Biochemist: A methionine juts from one helix of this site on phosphoserine phosphatase, and a 74-residue minibinder is modelled against it.

The target sequence is MTGSQHPGTGLPGTTLPTRPANSAPPRTTTLPALVVMDVDSTLIENEVIELVADYAGVTAEVARVTEQAMRGELDFEGSLRARVALLEGVTLEQVGEVRRRITVSHGARELIDGVQAAGGRVCAVSGGFHEVLDPLAADLGLDNWRANRFEAVDGVLTGRVSGPIVGREAKRDTLLQWAREYGIDPRATVAIGDGANDLGMMEVAGLSVAFCAKPIVRERASVSITERDLSRVLPLLGLRG

The starting binder is QEEFDFDFDFDSEELKELVEEFKEYIEEIMEQGLFNDEEALEKLEFMAELAIDELEKKGLDDEAEEVIEIVRAM

The two are predicted to dock like this:
């Protein structure tokens, strides 16, 4: 393609194969932004299901699930379902107690406030669980969030997940759905995460940020932040914390 | 507080055996022509992520780099 099928007349989202490297830095001009971040090991320092499993005293059983997954016997969804099965009999009150063990990552409030003050949105999508995330997300003032749900009967976990699992594809589709709902150009979206399940949303986001991330993610993201401080995302958007 | 609620810990020989099993699994995927299968690739990335985490915890950096290089080649 010779680069003039769209004569450069301002069709946003039109992709030309390549452009000269001396173009203006575009990220400082793409507000308002939609920021979508992972929760476990990103918005918070913790892995929620591991906290619940420890509360329930099943850490040895969780370790065996990890071994099965490392041998290829379980994919992500299978591993999650196997871990949730170990939580049968845990009460929703006990799940609520786990929330007190959560540590919010440094700079999270600054990021949320800075993006929202600029007219943007900050959302979270998680392989964790609404039963822990909902109060946290409300307290932080997130614009939207999506996670898994435990199946519970009379306030007691059955050991099953209710509804579909939030995995790599679900995170990608959720980012795109929220961009549409908020009327935000996909090029103004930011995906922040640390694990392989975040790679789907990172592939479609305008900017992807590997946050204290695993090697596989660091190599694929547009930018890597190795200090646990989410406010470091603000300069990437042309904002101050 | 420094207890991570995870009591399971691979010894170094178990981890090295798992890395070799992982390599054999990848070779099998490549031989079967499944390298364009998105589901298979996602599973491999999940397995690799877990293996790298455990290897790094044990200070087995050479083995972790082997796994990283395999994923890069996919």
């Amino acid at each position: 393609m010779t680069g003039s099928q769209h004569p450069g007349t301002g069709l946003p989202g039109t992709t030309l194969p390549t452009r000269p490297a001396n173009s203006a830095p575009p990220r400082t001009t793409t507000l308002p932004a939609l920021v979508v971040m992972d929760v476990d090991s990103t918005l918070i320092e913790n892995e929620v299901i591991e906290l619940v499993a420890d509360y329930a005293g099943v850490t040895a059983e969780v370790a065996r699930v990890t071994e099965q997954a490392m041998r290829g016997e379980l994919d992500f969804e299978g591993s999650l379902r196997a871990r949730v099965a170990l939580l049968e009999g845990v009460t929703l009150e006990q799940v609520g107690e786990v929330r007190r063990r959560i540590t919010v990552s440094h700079g999270a409030r600054e990021l949320i406030d800075g993006v929202q003050a600029a007219g943007g949105r900050v959302c979270a999508v998680s392989g964790g669980f609404h039963e822990v995330l909902d109060p946290l997300a409300a307290d932080l003032g997130l614009d939207n969030w999506r996670a898994n749900r435990f199946e519970a009967v009379d306030g007691v976990l059955t050991g099953r997940v209710s509804g579909p699992i939030v995995g790599r594809e679900a995170k990608r589709d959720t980012l795109l759905q929220w961009a549409r709902e908020y009327g935000i150009d996909p090029r103004a979206t930011v995906a922040i995460g640390d694990g392989a399940n975040d790679l789907g949303m990172m592939e479609v986001a305008g900017l992807s940020v590997a946050f204290c991330a695993k090697p596989i993610v660091r190599e694929r993201a547009s930018v890597s932040i190795t200090e646990r401080d989410l406010s470091r995302v603000l300069p990437l958007l042309g904002l101050r914390g | 507080q420094e207890e991570f609620d995870f009591d399971f810990d691979f010894d170094s020989e178990e981890l090295k055996e798992l890395v070799e099993e992982f390599k054999e699994y990848i070779e099998e995927i490549m031989e079967q022509g499944l390298f364009n299968d998105e589901e298979a690739l996602e599973k491999l990335e999940f397995m690799a992520e877990l293996a790298i985490d455990e290897l790094e915890k044990k200070g087995l950096d050479d083995e972790a780099e082997e796994v990283i290089e395999i994923v890069r080649a996919m």

How do they meet?

Structural biologist: That methionine is the target's M70. The binder's second helix runs past it toward target K214 and I216, flanked by the other two helices and the N-terminal loop. All structures and binding effects here come from computation, not measurement.

Biochemist: Take binder edits D5->K + E45->Y + F46->R. D5 sits near the like-charged target D54, E45 pairs with target R168 and R220, and F46 rests on target A69, D75, F76 and S79. Would this be a stronger or weaker candidate?

Structural biologist: Far weaker, it seems, with no reliable pose. Losing both salt bridges and charging an aromatic packing site could each hurt, but the effects can't be separated.

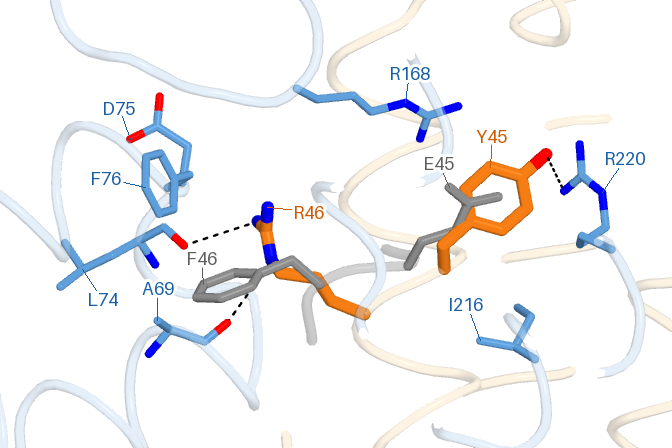
E45->Y + F46->R near target F76, R168 and R220, with old side chains gray, new ones orange and target residues blue. Throughout, dashed lines are the polar contacts of just the one model drawn; the discussion ignores those that don't recur across predictions.

Biochemist: Tell me whether D5->S alone, removing that charge near target D54, affects binding.

Structural biologist: It doesn't appear to. Serine finds no lasting contact, though binder L18 gains one with target M70. The repulsion probably costs little.

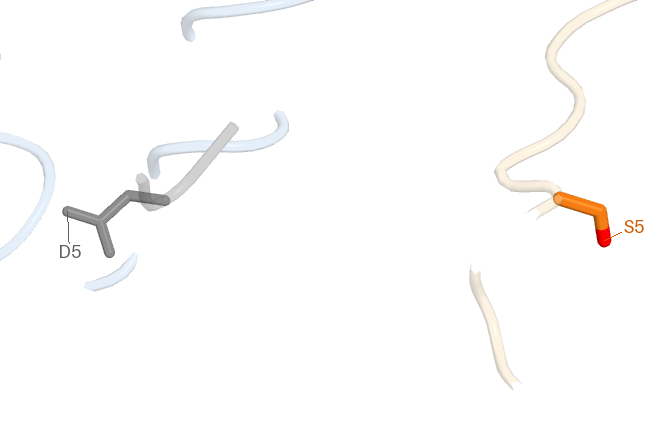
D5->S, with the old binder laid onto the new pose and no target residue close enough to draw.

Biochemist: E49, in helix 2, lies against target G195, A196 and K214 and hydrogen-bonds to the A196 backbone. What would you expect E49->H to do to binding?

Structural biologist: Probably weaken it. The prediction no longer settles on a pose. Glutamate's reach and charge may suit a backbone hydrogen bond beside a lysine better than a ring does.

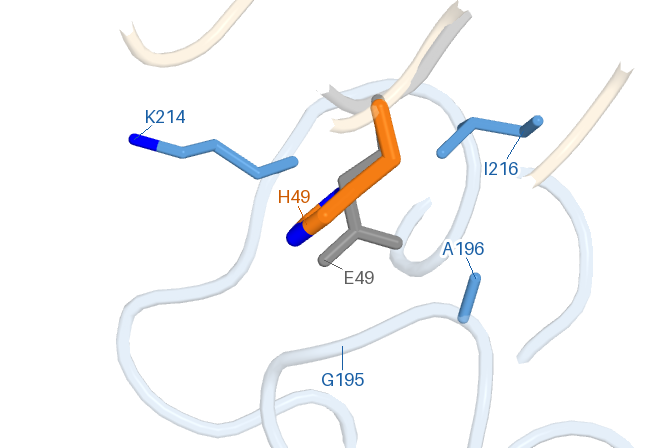
E49->H near target G195, A196 and K214.

Biochemist: Would E45->Q, at the residue bridging target R168 and R220, make a stronger or weaker candidate?

Structural biologist: Neither; it seems equivalent. The pose shifts, and glutamine hydrogen-bonds to R168 and leans on target I216, which may offset the lost salt bridges.

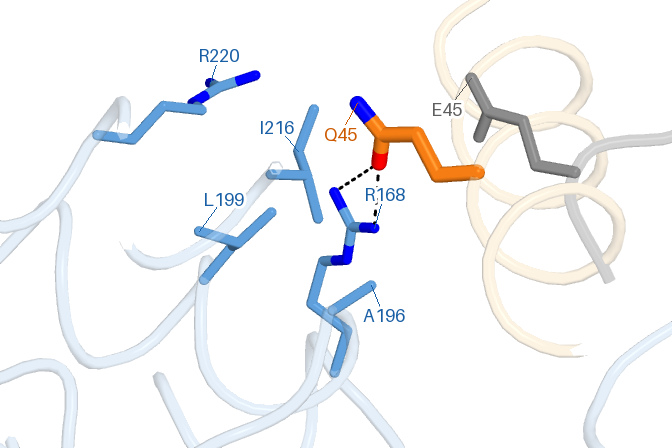
E45->Q near target R168, I216 and R220.

Biochemist: Does F46->N, replacing the helix 2 ring against target A69, D75, F76 and S79, affect binding?

Structural biologist: It seems to: predicted binding weakens sharply, and the binder's placement becomes uncertain. A small polar amide presumably can't fill the space the ring covers.

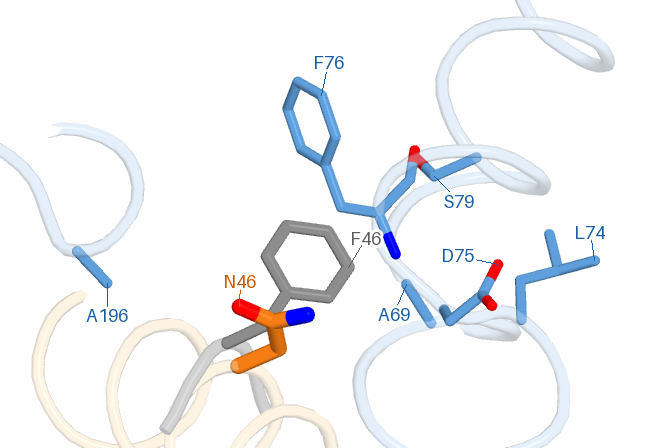
F46->N, laid onto the earlier pose, near target A69, D75, F76 and S79.

Biochemist: In helix 3, I68 touches target P215. What do you expect from I68->L?

Structural biologist: Probably stronger binding. Leucine keeps P215 and adds target I216 and E219, perhaps because branching farther from the backbone extends its reach. This design becomes the parent sequence for further edits.

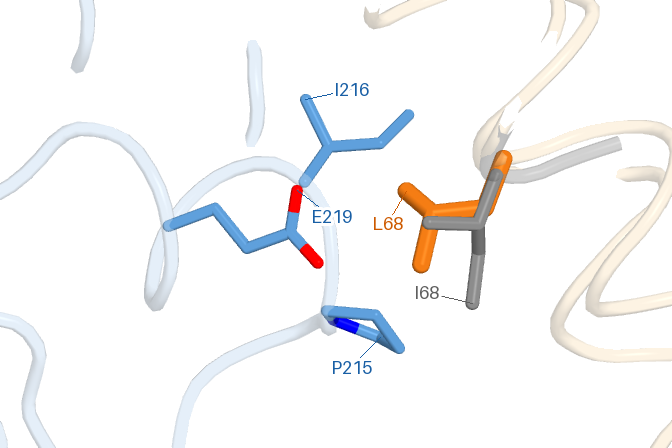
I68->L near target P215, I216 and E219.

Biochemist: E3, in the N-terminal loop, hydrogen-bonds to target N46. Is E3->Y stronger or weaker?

Structural biologist: Neither, by prediction. Tyrosine makes no steady contact, so that hydrogen bond looks dispensable. The parent sequence keeps E3.

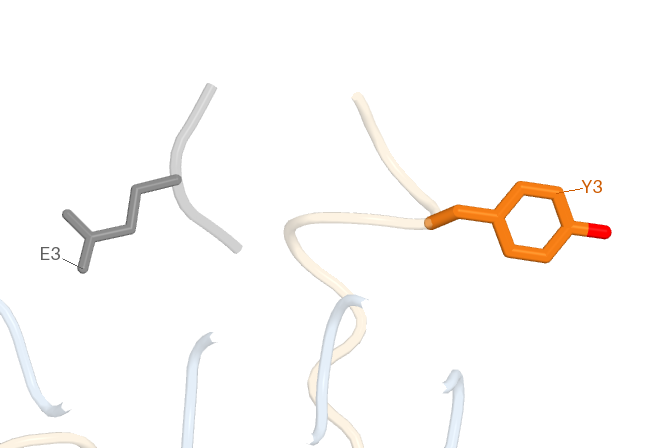
E3->Y, with the old binder laid onto the new pose and no target residue within drawing range.

Biochemist: Tell me whether F8->H + F46->D + V71->T affects binding. F8 touches target A63, F46 the patch around target F76, and V71 target I216.

Structural biologist: It seems to: binding weakens greatly, with no trustworthy pose. Three hydrophobic contacts turn polar together. Given the asparagine result, aspartate at 46 may be enough to explain it.

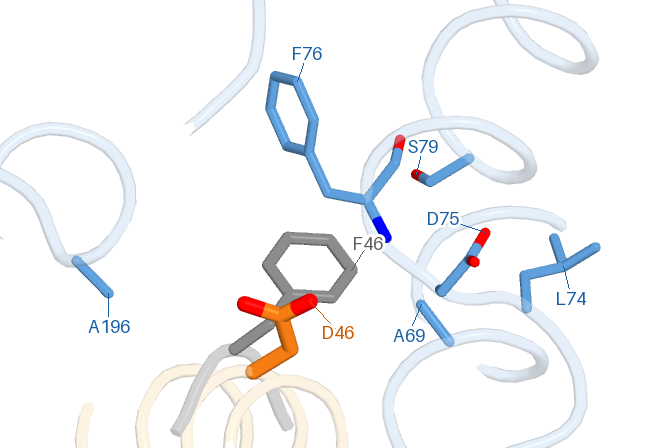
F46->D, laid onto the earlier pose, near target A69, D75 and F76.

Biochemist: What should F10->L + E38->A + E49->D do? F10 covers target E67 and M70, E38 pairs with target R172, and E49 holds the target's A196 backbone.

Structural biologist: Probably weaken binding. Aspartate keeps the hydrogen bond but leaves target G195, leucine loses M70, and alanine gives up the salt bridge. Any of these losses could contribute.

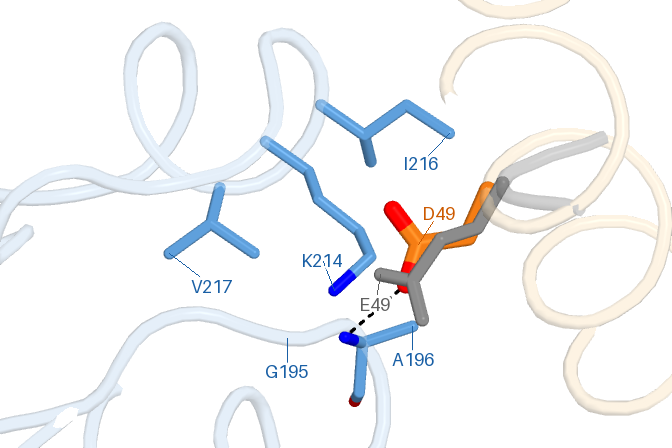
E49->D near target G195, A196 and K214.

Biochemist: And E49->P + L50->H + E54->Q, stronger or weaker? E49 sits at target A196, L50 on target A69 and M70, and E54 on M70.

Structural biologist: Much weaker, it seems, and no convincing pose emerges. Proline may distort helix 2 while histidine brings polarity to a greasy contact, though neither is isolated.

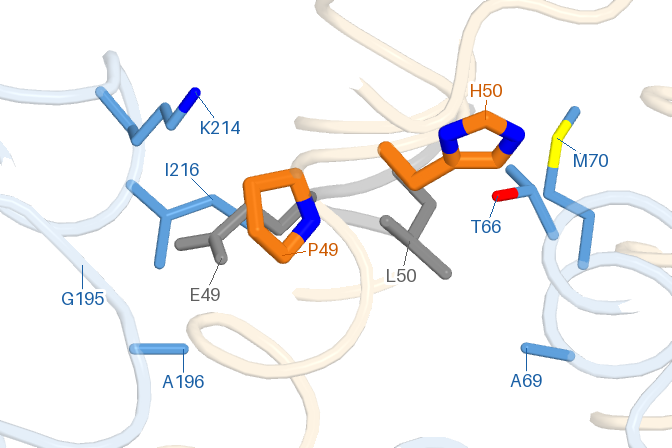
E49->P + L50->H, laid onto the earlier pose, near target A69, M70 and A196.

Biochemist: E42, in helix 2, lies along target R168 and forms a salt bridge with it. Does E42->L affect binding?

Structural biologist: It seems to: binding weakens. Leucine still touches R168, but a purely hydrophobic group is probably a poor neighbor for its charged end.

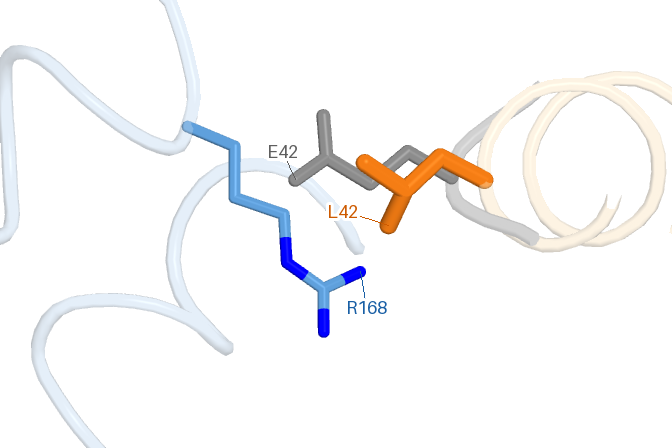
E42->L beside target R168.

Biochemist: What would you expect of E3->Y + F8->L + E42->D? The old residues meet target N46, A63 and R168, respectively.

Structural biologist: Probably stronger binding, and all three enter the parent sequence. Leucine reaches target A63, T66, E67 and M70, aspartate keeps the salt bridge, and tyrosine has no stable partner. Binder V71 loses target I216. Leucine's broader packing is a plausible cause, but it isn't tested alone.

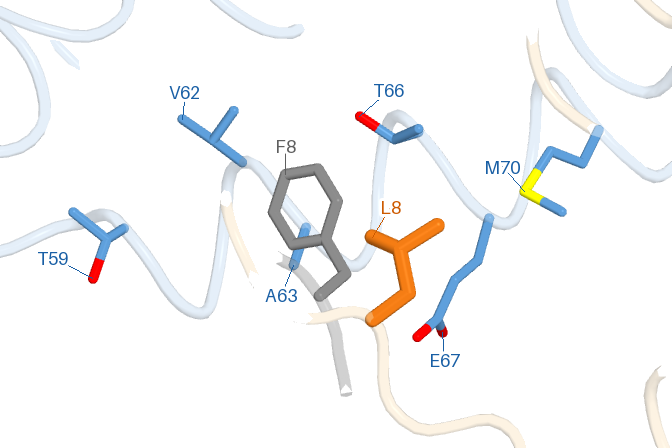
F8->L near target A63, T66, E67 and M70.

Biochemist: Would F10->R + M47->D + I52->W be stronger or weaker? F10 now rests on target E67, M70 and R71, M47 on target G72, and I52 on target P215 and I216.

Structural biologist: Far weaker, it seems; the binder can't be placed with confidence. Two nonpolar contacts become charged and tryptophan may crowd the third, so the cause stays open.

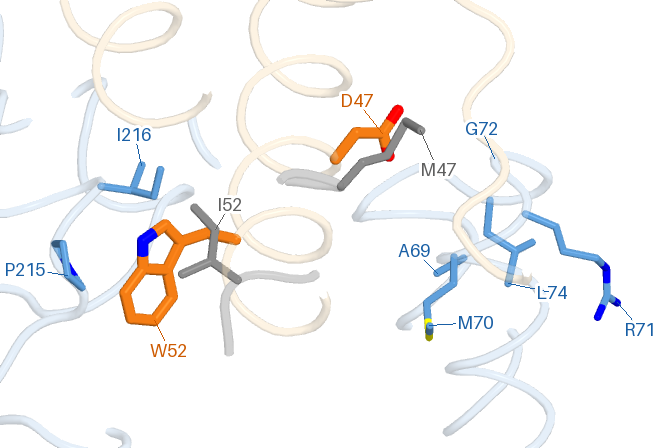
I52->W + M47->D near target G72, P215 and I216.

Biochemist: Tell me whether E49->Q + L50->M + R72->S affects binding. E49 bonds to target A196, L50 contacts target A69 and M70, and R72 pairs with target E219.

Structural biologist: It seems to: binding weakens, in a different pose. Glutamine moves to target P215, I216 and E219, hydrogen-bonding to the last. Methionine has no lasting contact, and serine only grazes target F76, A196 and N197. The old residues may jointly set the binder's orientation.

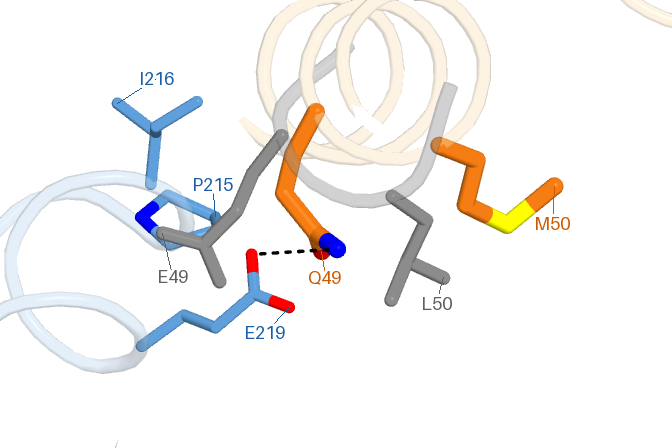
E49->Q + L50->M, with the old binder laid onto the new pose, near target P215, I216 and E219.

Biochemist: D42 carries the salt bridge to target R168. What would D42->H do to binding, if anything?

Structural biologist: Probably nothing. Histidine lies against R168 without the bridge, and binder F4 picks up target D54. Considering leucine's result, polarity may matter more here than charge. The parent sequence keeps aspartate.

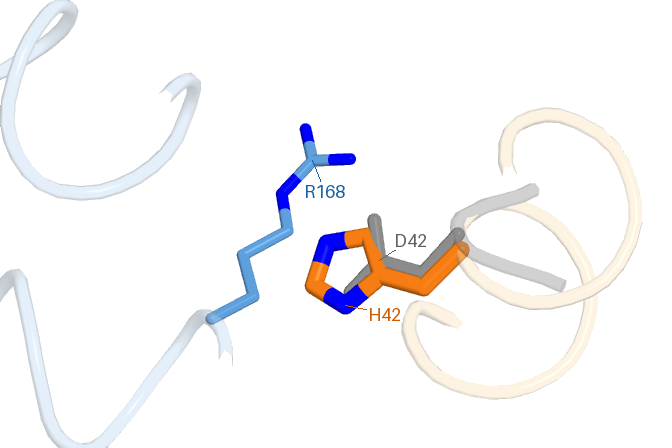
D42->H beside target R168.

Biochemist: Is L15->I + L50->A + E56->N stronger or weaker? L15 brushes target M70, L50 sits firmly on target A69 and M70, and E56 skims target P215.

Structural biologist: Much weaker, it seems. Alanine hardly reaches M70, and the other two make no steady contact. Lost bulk at 50 is the likeliest reason, though the edits come together.

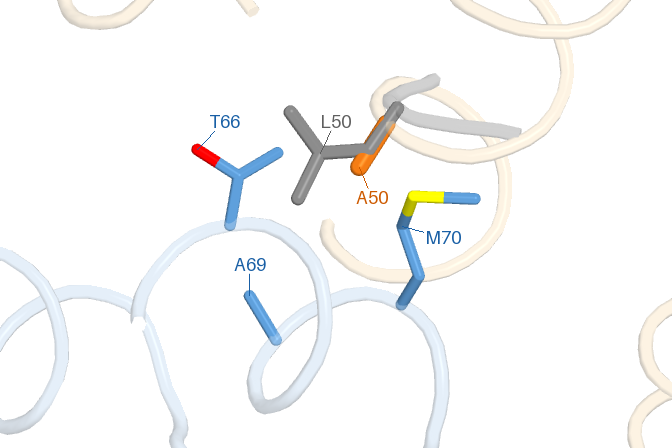
L50->A near target T66, A69 and M70.

Biochemist: Does Q1->S + F6->G + A51->I affect binding? Q1 grazes target E45, F6 lies on target E50, T59 and V62, and A51 just reaches target M70.

Structural biologist: It seems to: binding improves, and all three join the parent sequence. Isoleucine packs against M70, serine brushes target E47 and K214, and glycine loses the ring's contacts. Binder M47 gains target R71, and binder V71 regains target I216. Fuller coverage of M70 may help, but no single edit can be credited.

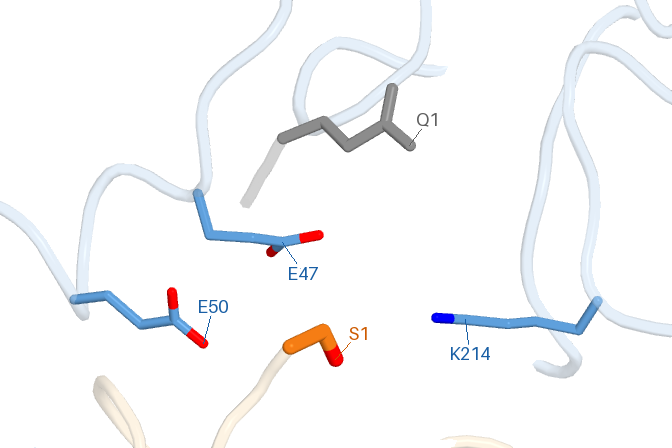
Q1->S, with the old binder laid onto the new pose, near target E47, E50 and K214.

Biochemist: E2 lightly touches target F76 and R83. What do you expect from E2->I?

Structural biologist: Probably no change. Isoleucine settles on F76 and its backbone hydrogen-bonds to R83, so the contacts don't explain the flat result. E2 stays.

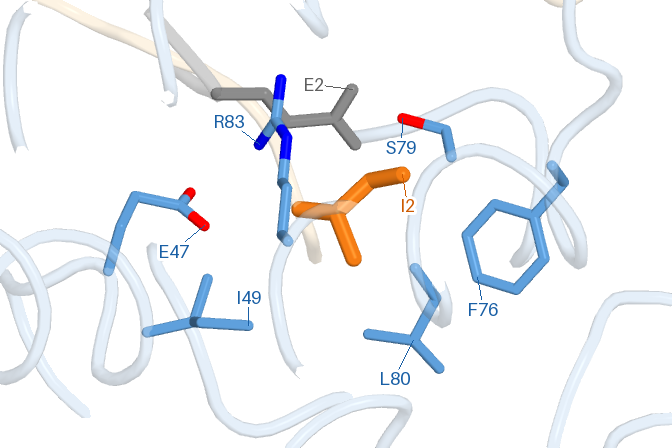
E2->I, with the old binder laid onto the new pose, near target F76 and R83.

Biochemist: Which design comes out best overall?

Structural biologist: The one carrying Q1->S + E3->Y + F6->G + F8->L + E42->D + A51->I + I68->L. It is predicted to bind far better than the start, with a confidently modelled interface.

Its sequence is SEYFDGDLDFDSEELKELVEEFKEYIEEIMEQGLFNDEEALDKLEFMAELIIDELEKKGLDDEAEEVLEIVRAM

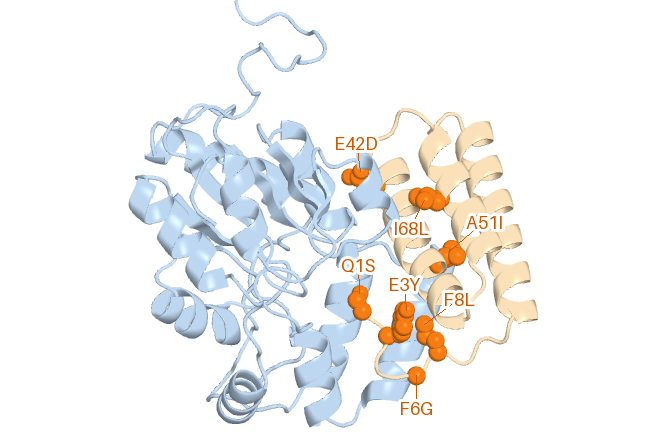
The whole final complex, target pale blue and binder pale orange, with side chains that differ from the start as orange spheres.

Biochemist: So what does this target want from a binder?

Structural biologist: The predictions favor hydrophobic coverage of two regions. In the first, binder F46 sits against target A69 and F76, while binder L8, F10, L18, L50 and I51 surround target M70. In the second, binder I52, L68 and V71 cover target P215 and I216. Single edits support the ring at 46 and leucine at 68; the rest relies on contacts and combined edits.

Among polar binder residues, they favor glutamate at 49 for the target's A196 backbone, and acidic or polar side chains at 42 and 45 beside target R168. Binder E21, D53 and R72 add salt bridges to target R71, K214 and E219, respectively, though none is tested alone. Binder positions 2, 3 and 5 tolerate the substitutions tried.

The predictions argue against a polar or charged residue at binder position 46, histidine at 49, leucine at 42 and, less certainly, a small or polar side chain at 50.